# An antibody Fv against a histidine kinase domain

The target is the signal transduction histidine kinase dimerisation/phosphoacceptor domain-containing protein from unclassified Chloroflexota.

Target sequence: MPDLHDIIELVTHKTAGRIEEEATADSENLDKISHDIRSSVNIIVGYTQLMLDQTTGKINARQRQALRDILKSSTRLHDLTDAVIRRLDAISGKKQ

Starting Fv, numbered sequentially along each chain: VH: EVQLQESGPSLVKPSQTLSLTCSVTGDSFTLGIWSWIRKFPGNKLEYMGYIAYSGYASYHPSLKSRISITRDTSKNQHYLQLSSVTTEDTATYYCANYYGLYWGEGTLVTVSA VL: DIVLTQSPATLSVTPGDSVSLSCRASQSVDFLLHWYQQKSHESPRLLIKYASSRASGIPSRFSGSGSGTDFTLSINSVETEDFGMYFCQQLLSGLFTFGGGTKLEIK

Structure prediction before any mutation:
């Protein structure tokens, strides 16, 4: 007949193991999400700068100003993404 | 329109901290992301790290234990500190915008006894 | 983690020759690659931004091509002021690594 203490220890050990696996997966997912967001912002910045160069076609003054505003917002988005990830890392206790 | 200029000492002794300033004019400093890059005597470029608009800094893994990039938005300046330098840190140091479109003139820092 | 491999390491040419310099990335960087020229005692000069767009003031003898992992800088009819170092830089991953460089020298 299994002892209640032994059953409790087994369940506790399996639960602790699962919590550690979930925390590790969350940290790896945050790193990948952060990388994917930064890469996407860099692509947006690249296209915006190519359009400002008129490599993709002529642009008028209003389009130029809109592209400059897009570039400014993309730079802010990169910053905000880094700030959000840093706060999530601090909450999880992850140290970079 | 954006101009960057590095400043600081050209000679640093081993084990000391290398400290450089980058002054930025011609754009909104608080909205920019700014990088430090160095070129070794063998013509190898190393991307050292950047500081973002929020003040978050990210560093090359090989430098992470000794590097600090900080800023003062009221002065439109950002700073590089590299601690525990050796002769292998002798290089020309550049600041640039994050996307590599604007570079400073560079400053040669020699680490020697 | 993105490694850029430039080849050849050194290219010896006579003024008037046309040359191609290679930059290969260890993983795709899409179109996010810059080419720089650096002459002795100068800061890097942006030649080609985003694989193929000539930077302001760059002569038309310079051109860039490629995407993904394979990039080429072409110099049509090298001039004496073109000798020096050439670097590629990727701008996809947050720490924007450089290639090891190609030295263009007079034969």
């Amino acid at each position: 007949m299994p002892d209640l203490h032994d059953i409790i220890e087994l369940v506790t050990h399996k639960t602790a193991g699962r919590i550690e696996e979930e925390a590790t997966a969350d940290s790896e997912n945050l790193d990948k999400i952060s990388h994917d967001i930064r890469s996407s912002v860099n692509i947006i910045v690249g296209y915006t700068q190519l359009m400002l160069d008129q490599t993709t076609g002529k642009i008028n003054a209003r389009q130029r100003q809109a592209l400059r505003d897009i570039l400014k917002s993309s730079t802010r988005l990169h910053d905000l993404t880094d700030a959000v990830i840093r706060r999530l890392d601090a909450i999880s206790g992850k140290k970079q | 329109e954006v101009q960057l200029q590095e400043s600081g000492p050209s000679l640093v002794k081993p084990s000391q901290t290398l400290s450089l300033t980058c002054s930025v004019t011609g754009d909104s400093f608080t909205l920019g992301i700014w990088s430090w890059i160095r070129k070794f005597p063998g013509n190898k470029l190393e991307y050292m790290g950047y500081i973002a608009y929020s003040g978050y800094a990210s560093y090359h893994p090989s430098l992470k234990s000794r590097i600090s990039i900080t800023r003062d938005t009221s002065k439109n300046q950002h700073y590089l500190q590299l601690s525990s330098v050796t002769t292998e840190d002798t290089a020309t140091y550049y600041c640039a915008n994050y996307y590599g479109l604007y570079w400073g003139e560079g400053t040669l820092v020699t680490v020697s006894a | 983690d993105i490694v850029l491999t430039q080849s050849p390491a050194t290219l010896s040419v006579t003024p008037g020759d046309s040359v191609s310099l290679s930059c290969r990335a260890s993983q795709s960087v899409d179109f996010l690659l810059h080419w720089y020229q650096q002459k002795s005692h100068e800061s890097p000069r942006l030649l080609i931004k985003y694989a193929s767009s000539r930077a302001s003031g760059i002569p038309s003898r310079f051109s860039g091509s490629g995407s993904g992992t394979d990039f080429t800088l072409s110099i049509n009819s090298v001039e004496t002021e073109d000798f020096g170092m050439y670097f590629c830089q990727q701008l996809l991953s947050g720490l924007f690594t450089f290639g090891g460089g190609t030295k263009l020298e007079i034969k």

Every structure described here, and every gain, loss or tie, is computed rather than measured.

## The CDR-H2 and CDR-L1 loops

Problem: In CDR-H2 of the starting design, our first incumbent, what is the effect of glycine in place of VH Ser54?

Solution: The modelled interaction gets weaker. Glycine keeps the backbone hydrogen bond to target Asp79 but lacks serine's packing against it, and VH Tyr50 loses contact with target His78. The missing side chain, or a more flexible loop, may be responsible. Serine stays.

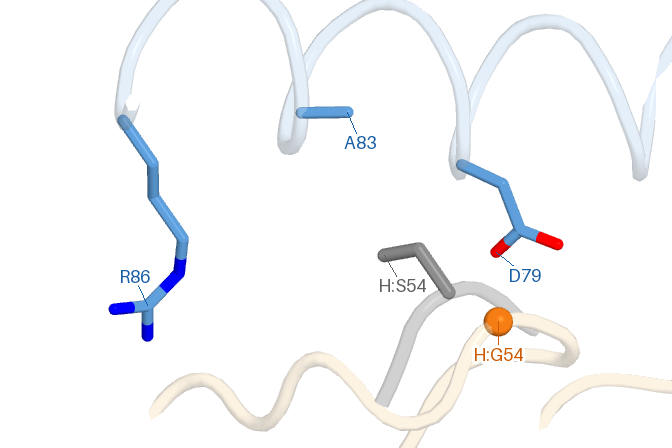
Glycine (orange) in place of VH Ser54 (gray), with target Asp79, Ala83 and Arg86 in blue. Throughout, dashed lines are the polar contacts of just the one model drawn; a bond that most other predictions lack is treated as absent in the text.

Problem: How does leucine in place of VL Phe31, in CDR-L1, fare?

Solution: The prediction is about level, so the incumbent stands. Phenylalanine covers target Gly46, Tyr47 and Leu50, whereas leucine reaches only Tyr47, and VL Tyr50 loses its hydrogen bond to target Gln49. New packing and a hydrogen bond between VL Asp30 and target Tyr47 may compensate.

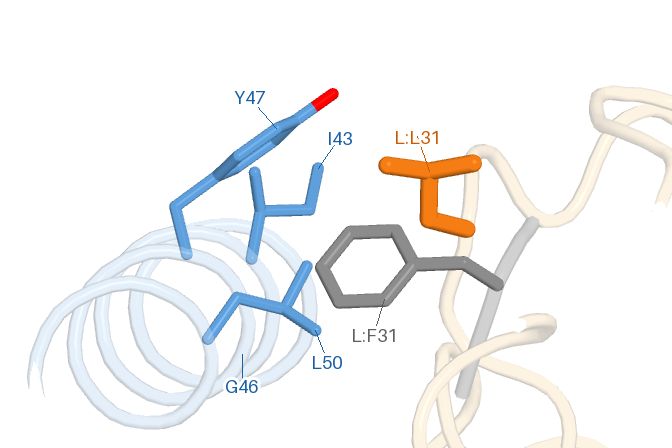
Leucine in place of VL Phe31, with target Ile43, Gly46, Tyr47 and Leu50.

## The VH loops along the target helices

Problem: What follows from threonine in place of VH Tyr98, in CDR-H3?

Solution: The modelled interface holds about even, and tyrosine is retained. Its packing and hydrogen bond with target His78 vanish, threonine finds no lasting partner, and VH Tyr53 loses its backbone bond to target Asp79. A new hydrogen bond from VH Tyr99 to target Asn42 perhaps offsets some of this.

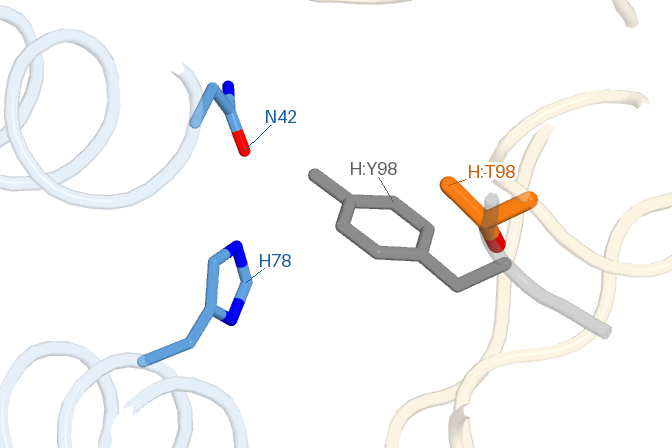
Threonine in place of VH Tyr98, with target Asn42 and His78.

Problem: What does glutamate in place of VH Tyr56 do in CDR-H2?

Solution: This variant comes out behind in the prediction and is dropped. Tyrosine lies against target Asp82 and Arg86. Glutamate keeps the Arg86 contact and adds a salt bridge to it, but gives up Asp82. That loss, possibly compounded by repulsion between the two acids, seems to outweigh the new charge pair.

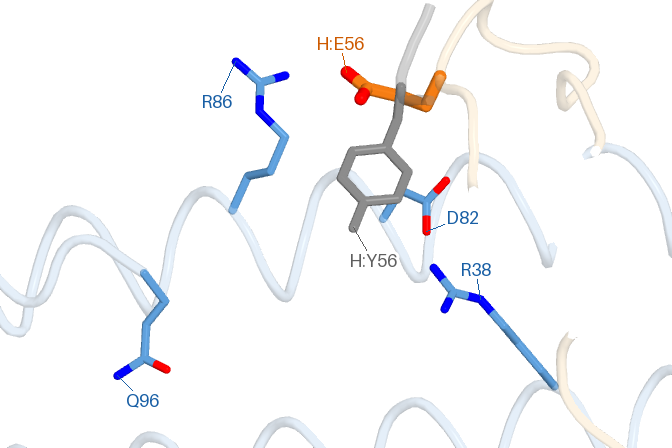
Glutamate in place of VH Tyr56, with target Arg38, Asp82 and Arg86.

Problem: How does leucine in place of VH Tyr50, in CDR-H2, compare with the incumbent?

Solution: The modelled interface deteriorates sharply, so tyrosine stays. Its ring rests against target His78, while the leucine variant cannot be placed reliably on the target. A flat aromatic side chain may matter here, although there are no trustworthy new contacts to test that idea.

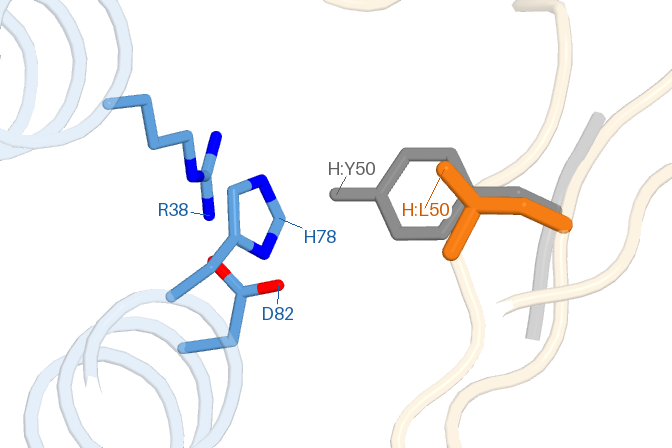
Leucine in place of VH Tyr50, overlaid on the incumbent's pose, with target Arg38, His78 and Asp82.

Problem: What about isoleucine in place of VH Tyr50?

Solution: The modelled interaction gets weaker, and the edit is discarded. Again the binding geometry is uncertain. Both replacements are hydrophobic but lack the ring and hydroxyl, suggesting that hydrophobicity alone is insufficient beside target His78.

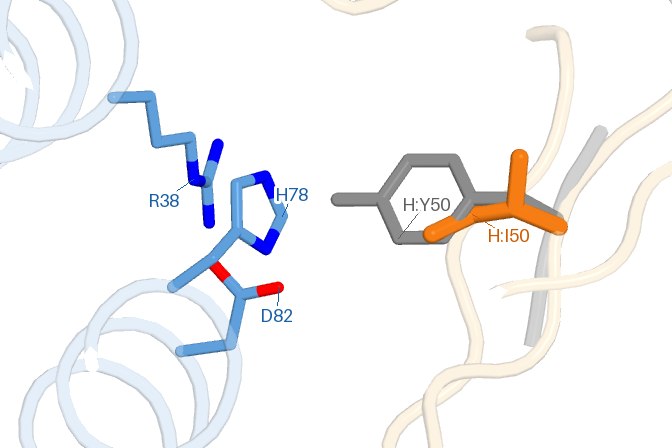
Isoleucine in place of VH Tyr50, overlaid on the incumbent's pose, with target Arg38, His78 and Asp82.

Problem: In CDR-H3, what comes of isoleucine in place of VH Leu101?

Solution: The prediction hardly moves, and leucine remains. Either isomer only grazes target Gln49, so side-chain branching probably matters little here. VH Ser54 gains a hydrogen bond to target Asp79 without evident benefit.

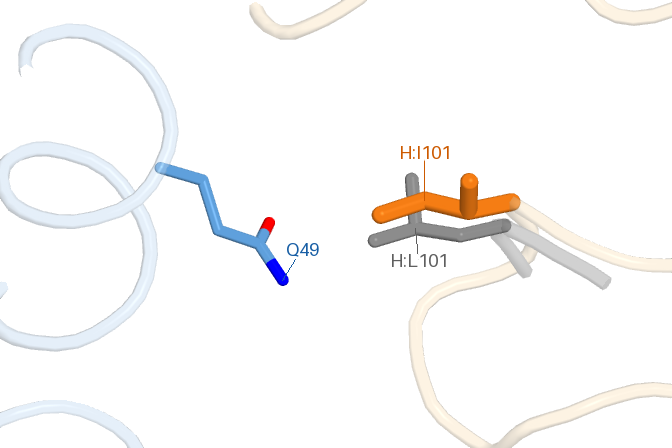
Isoleucine in place of VH Leu101, with target Gln49.

## CDR-H2 and the target's charged patch

Problem: What is the effect of serine in place of VH Tyr53?

Solution: The modelled interface improves, and this variant becomes the incumbent. Tyrosine leans on target Asp79 and makes a backbone hydrogen bond to it. Serine exchanges the packing for a side-chain hydrogen bond. A small hydroxyl donor plausibly suits the carboxylate better than a bulky ring does.

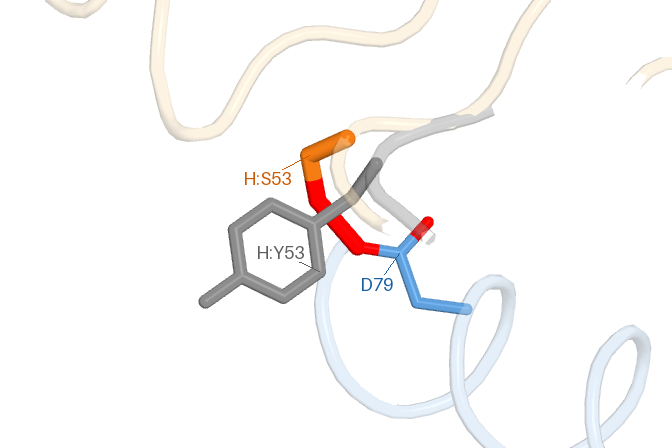
Serine in place of VH Tyr53, with target Asp79.

Problem: With VH Ser53 present, how does tryptophan in place of VH Tyr56 perform?

Solution: It comes out behind in the prediction and is set aside. Tryptophan meets target Arg86 but not Asp82, and a new hydrogen bond between VH Tyr99 and target Asn42 does not rescue it. Glutamate also loses Asp82, which points to that contact as a shared cause.

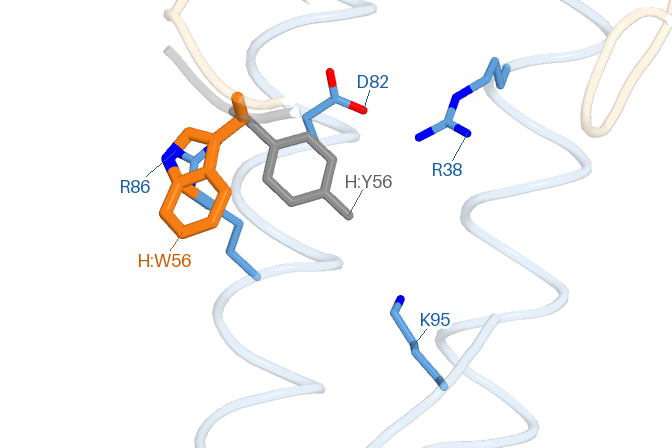
Tryptophan in place of VH Tyr56, with target Arg38, Asp82, Arg86 and Lys95.

Problem: What follows from asparagine in place of VH Ala52?

Solution: The modelled interaction gets stronger, so Asn52 joins Ser53 in the incumbent. Alanine scarcely reaches target Asp79 and Asp82, whereas asparagine sits against the first and hydrogen bonds to the second. VH Ser54 also gains a bond to Asp79, while VH Tyr56 lets go of Asp82. The amide appears to supply both the reach and the donor group that these acids favor.

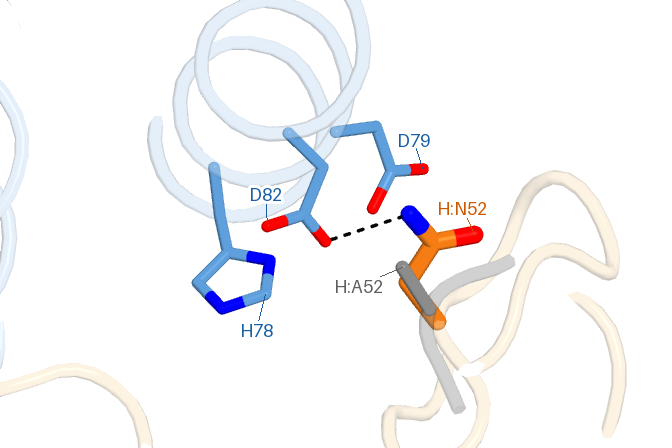
Asparagine in place of VH Ala52, with target His78, Asp79 and Asp82.

Problem: With VH Asn52 present, how does tryptophan in place of VH Tyr56 perform?

Solution: The prediction is roughly a tie, and tyrosine is kept. Both rings contact only target Arg86. Tyrosine no longer has an Asp82 contact to lose, which may explain why the same edit is costly in one background and tolerated in another.

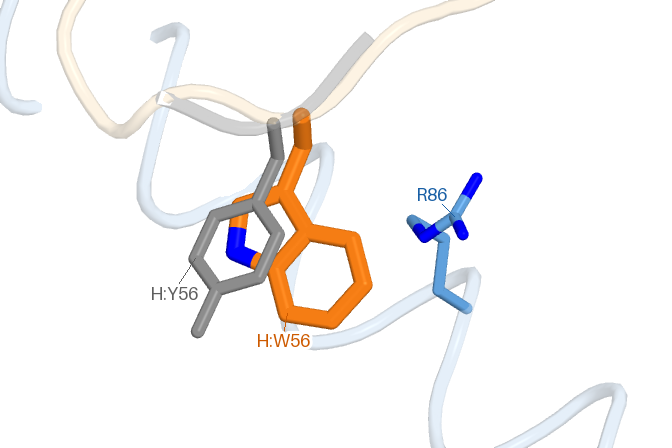
Tryptophan in place of VH Tyr56, with target Arg86.

Problem: What does serine in place of VH Asn52 do?

Solution: The modelled interface deteriorates, so asparagine stays. Like alanine, serine only brushes target Asp79 and Asp82. VH Tyr56 regains Asp82, but VH Tyr50 loses its packing with target His78 and Asp82, and VH Ser54 loses a hydrogen bond to Asp79. Serine is polar but probably too short to support this network.

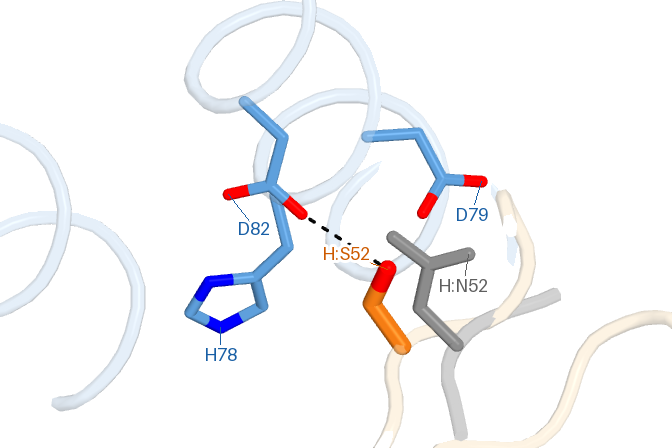
Serine in place of VH Asn52, with target His78, Asp79 and Asp82.

## The CDR-H1, CDR-L3 and CDR-H3 loops

Problem: How does serine in place of VH Leu31, in CDR-H1, fare?

Solution: The modelled interaction is essentially unchanged, and the incumbent stands. In this background leucine only skims target Lys72 and Thr75, and serine skims Thr75, so there seems to be little packing to lose.

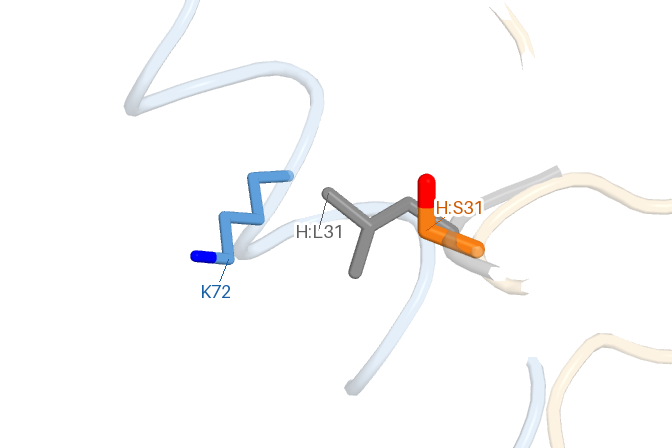
Serine in place of VH Leu31, with target Lys72.

Problem: In CDR-L3, what comes of tyrosine in place of VL Leu92?

Solution: The variant draws about level in the prediction and is not adopted. Both residues lie against target Ser39 and make a backbone hydrogen bond to target Asn42. Such a bond needs no particular side chain at this position, which may account for the tolerance.

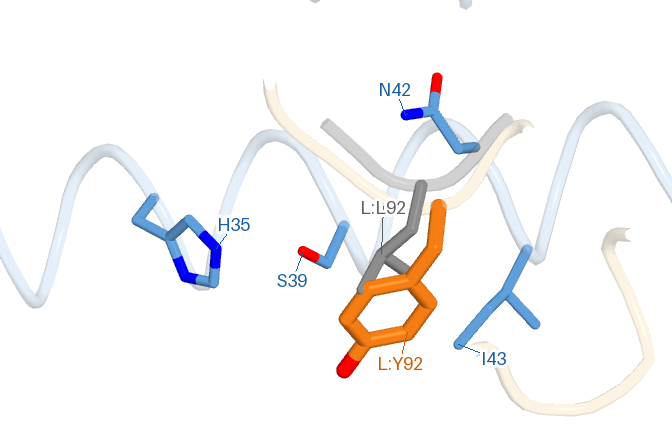
Tyrosine in place of VL Leu92, with target His35, Ser39, Asn42 and Ile43.

Problem: What is the effect of valine in place of VH Tyr99, in CDR-H3?

Solution: The modelled interaction weakens, and tyrosine remains. Its ring presses against target Val45, which the shorter valine hardly reaches. VH Leu31 picks up Val45, but VL Phe31 loses target Ile43, and hydrogen bonds disappear between VL Tyr50 and target Gln49 and between the VL Leu91 backbone and target Asn42. The ring may therefore help seat VL as well.

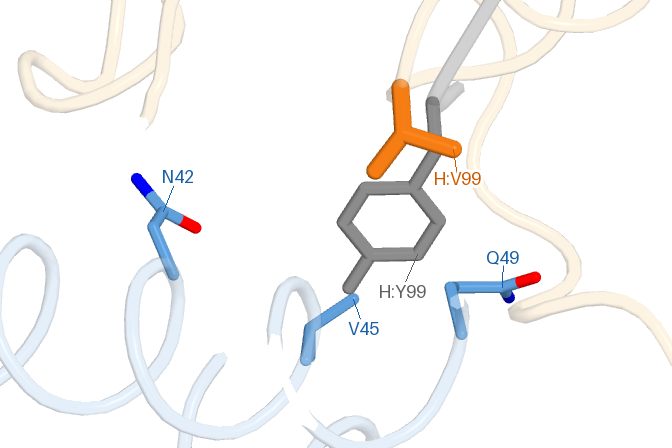
Valine in place of VH Tyr99, with target Asn42, Val45 and Gln49.

Problem: How does histidine in place of VL Phe96, in CDR-L3, compare with the incumbent?

Solution: The prediction shows no clear difference, so phenylalanine stays. It contacts target Asn42, whereas histidine makes no consistent contact, and VH Tyr98 loses its hydrogen bond to target His78. The contacts do not explain why these losses are tolerated.

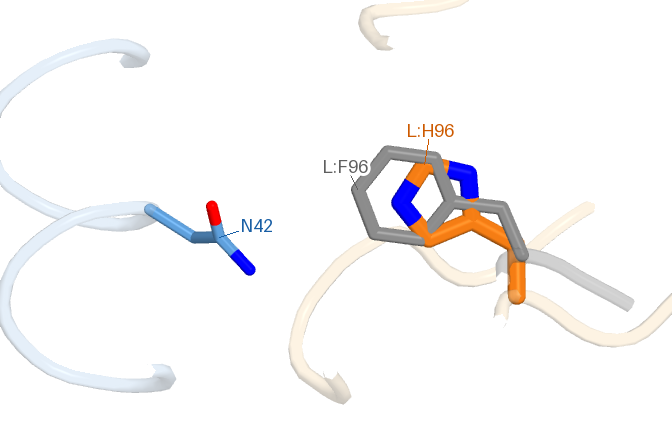
Histidine in place of VL Phe96, with target Asn42.

## The interface as a whole

The best design carries asparagine in place of VH Ala52 and serine in place of VH Tyr53. It comes out far ahead of the start in the prediction, with moderate confidence in its modelled interface.

Its sequence: VH: EVQLQESGPSLVKPSQTLSLTCSVTGDSFTLGIWSWIRKFPGNKLEYMGYINSSGYASYHPSLKSRISITRDTSKNQHYLQLSSVTTEDTATYYCANYYGLYWGEGTLVTVSA VL: DIVLTQSPATLSVTPGDSVSLSCRASQSVDFLLHWYQQKSHESPRLLIKYASSRASGIPSRFSGSGSGTDFTLSINSVETEDFGMYFCQQLLSGLFTFGGGTKLEIK

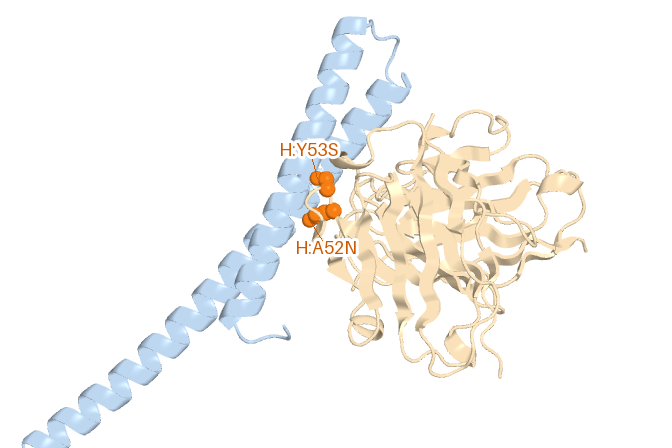
The whole complex, with the target pale blue, the binder pale orange, and VH Asn52 and Ser53 as orange spheres.

The predictions favor hydrogen-bond donors facing target Asp79 and Asp82: an amide with enough reach at VH 52, and serines at VH 53 and 54. They also favor tyrosine at VH 99, against target Val45, and at VH 50, where in the best design it meets target His78 and hydrogen bonds to Arg38 and Asp82. At VH 56, beside target Arg86, tyrosine is the safest choice tested, with tryptophan tolerated once VH Asn52 is present.

On the VL side of the model, Phe31 and Tyr50 cover the target helix around Gly46 and Leu50, CDR-L3 makes backbone hydrogen bonds to target Asn42, and Lys49 forms a salt bridge with target Asp53, though no VL edit shows these to be essential. The edits tried at VH 31, 98 and 101 and at VL 31, 92 and 96 make little predicted difference.

The predictions argue against leucine or isoleucine at VH 50, alanine or serine at VH 52, glycine at VH 54, glutamate at VH 56 and valine at VH 99.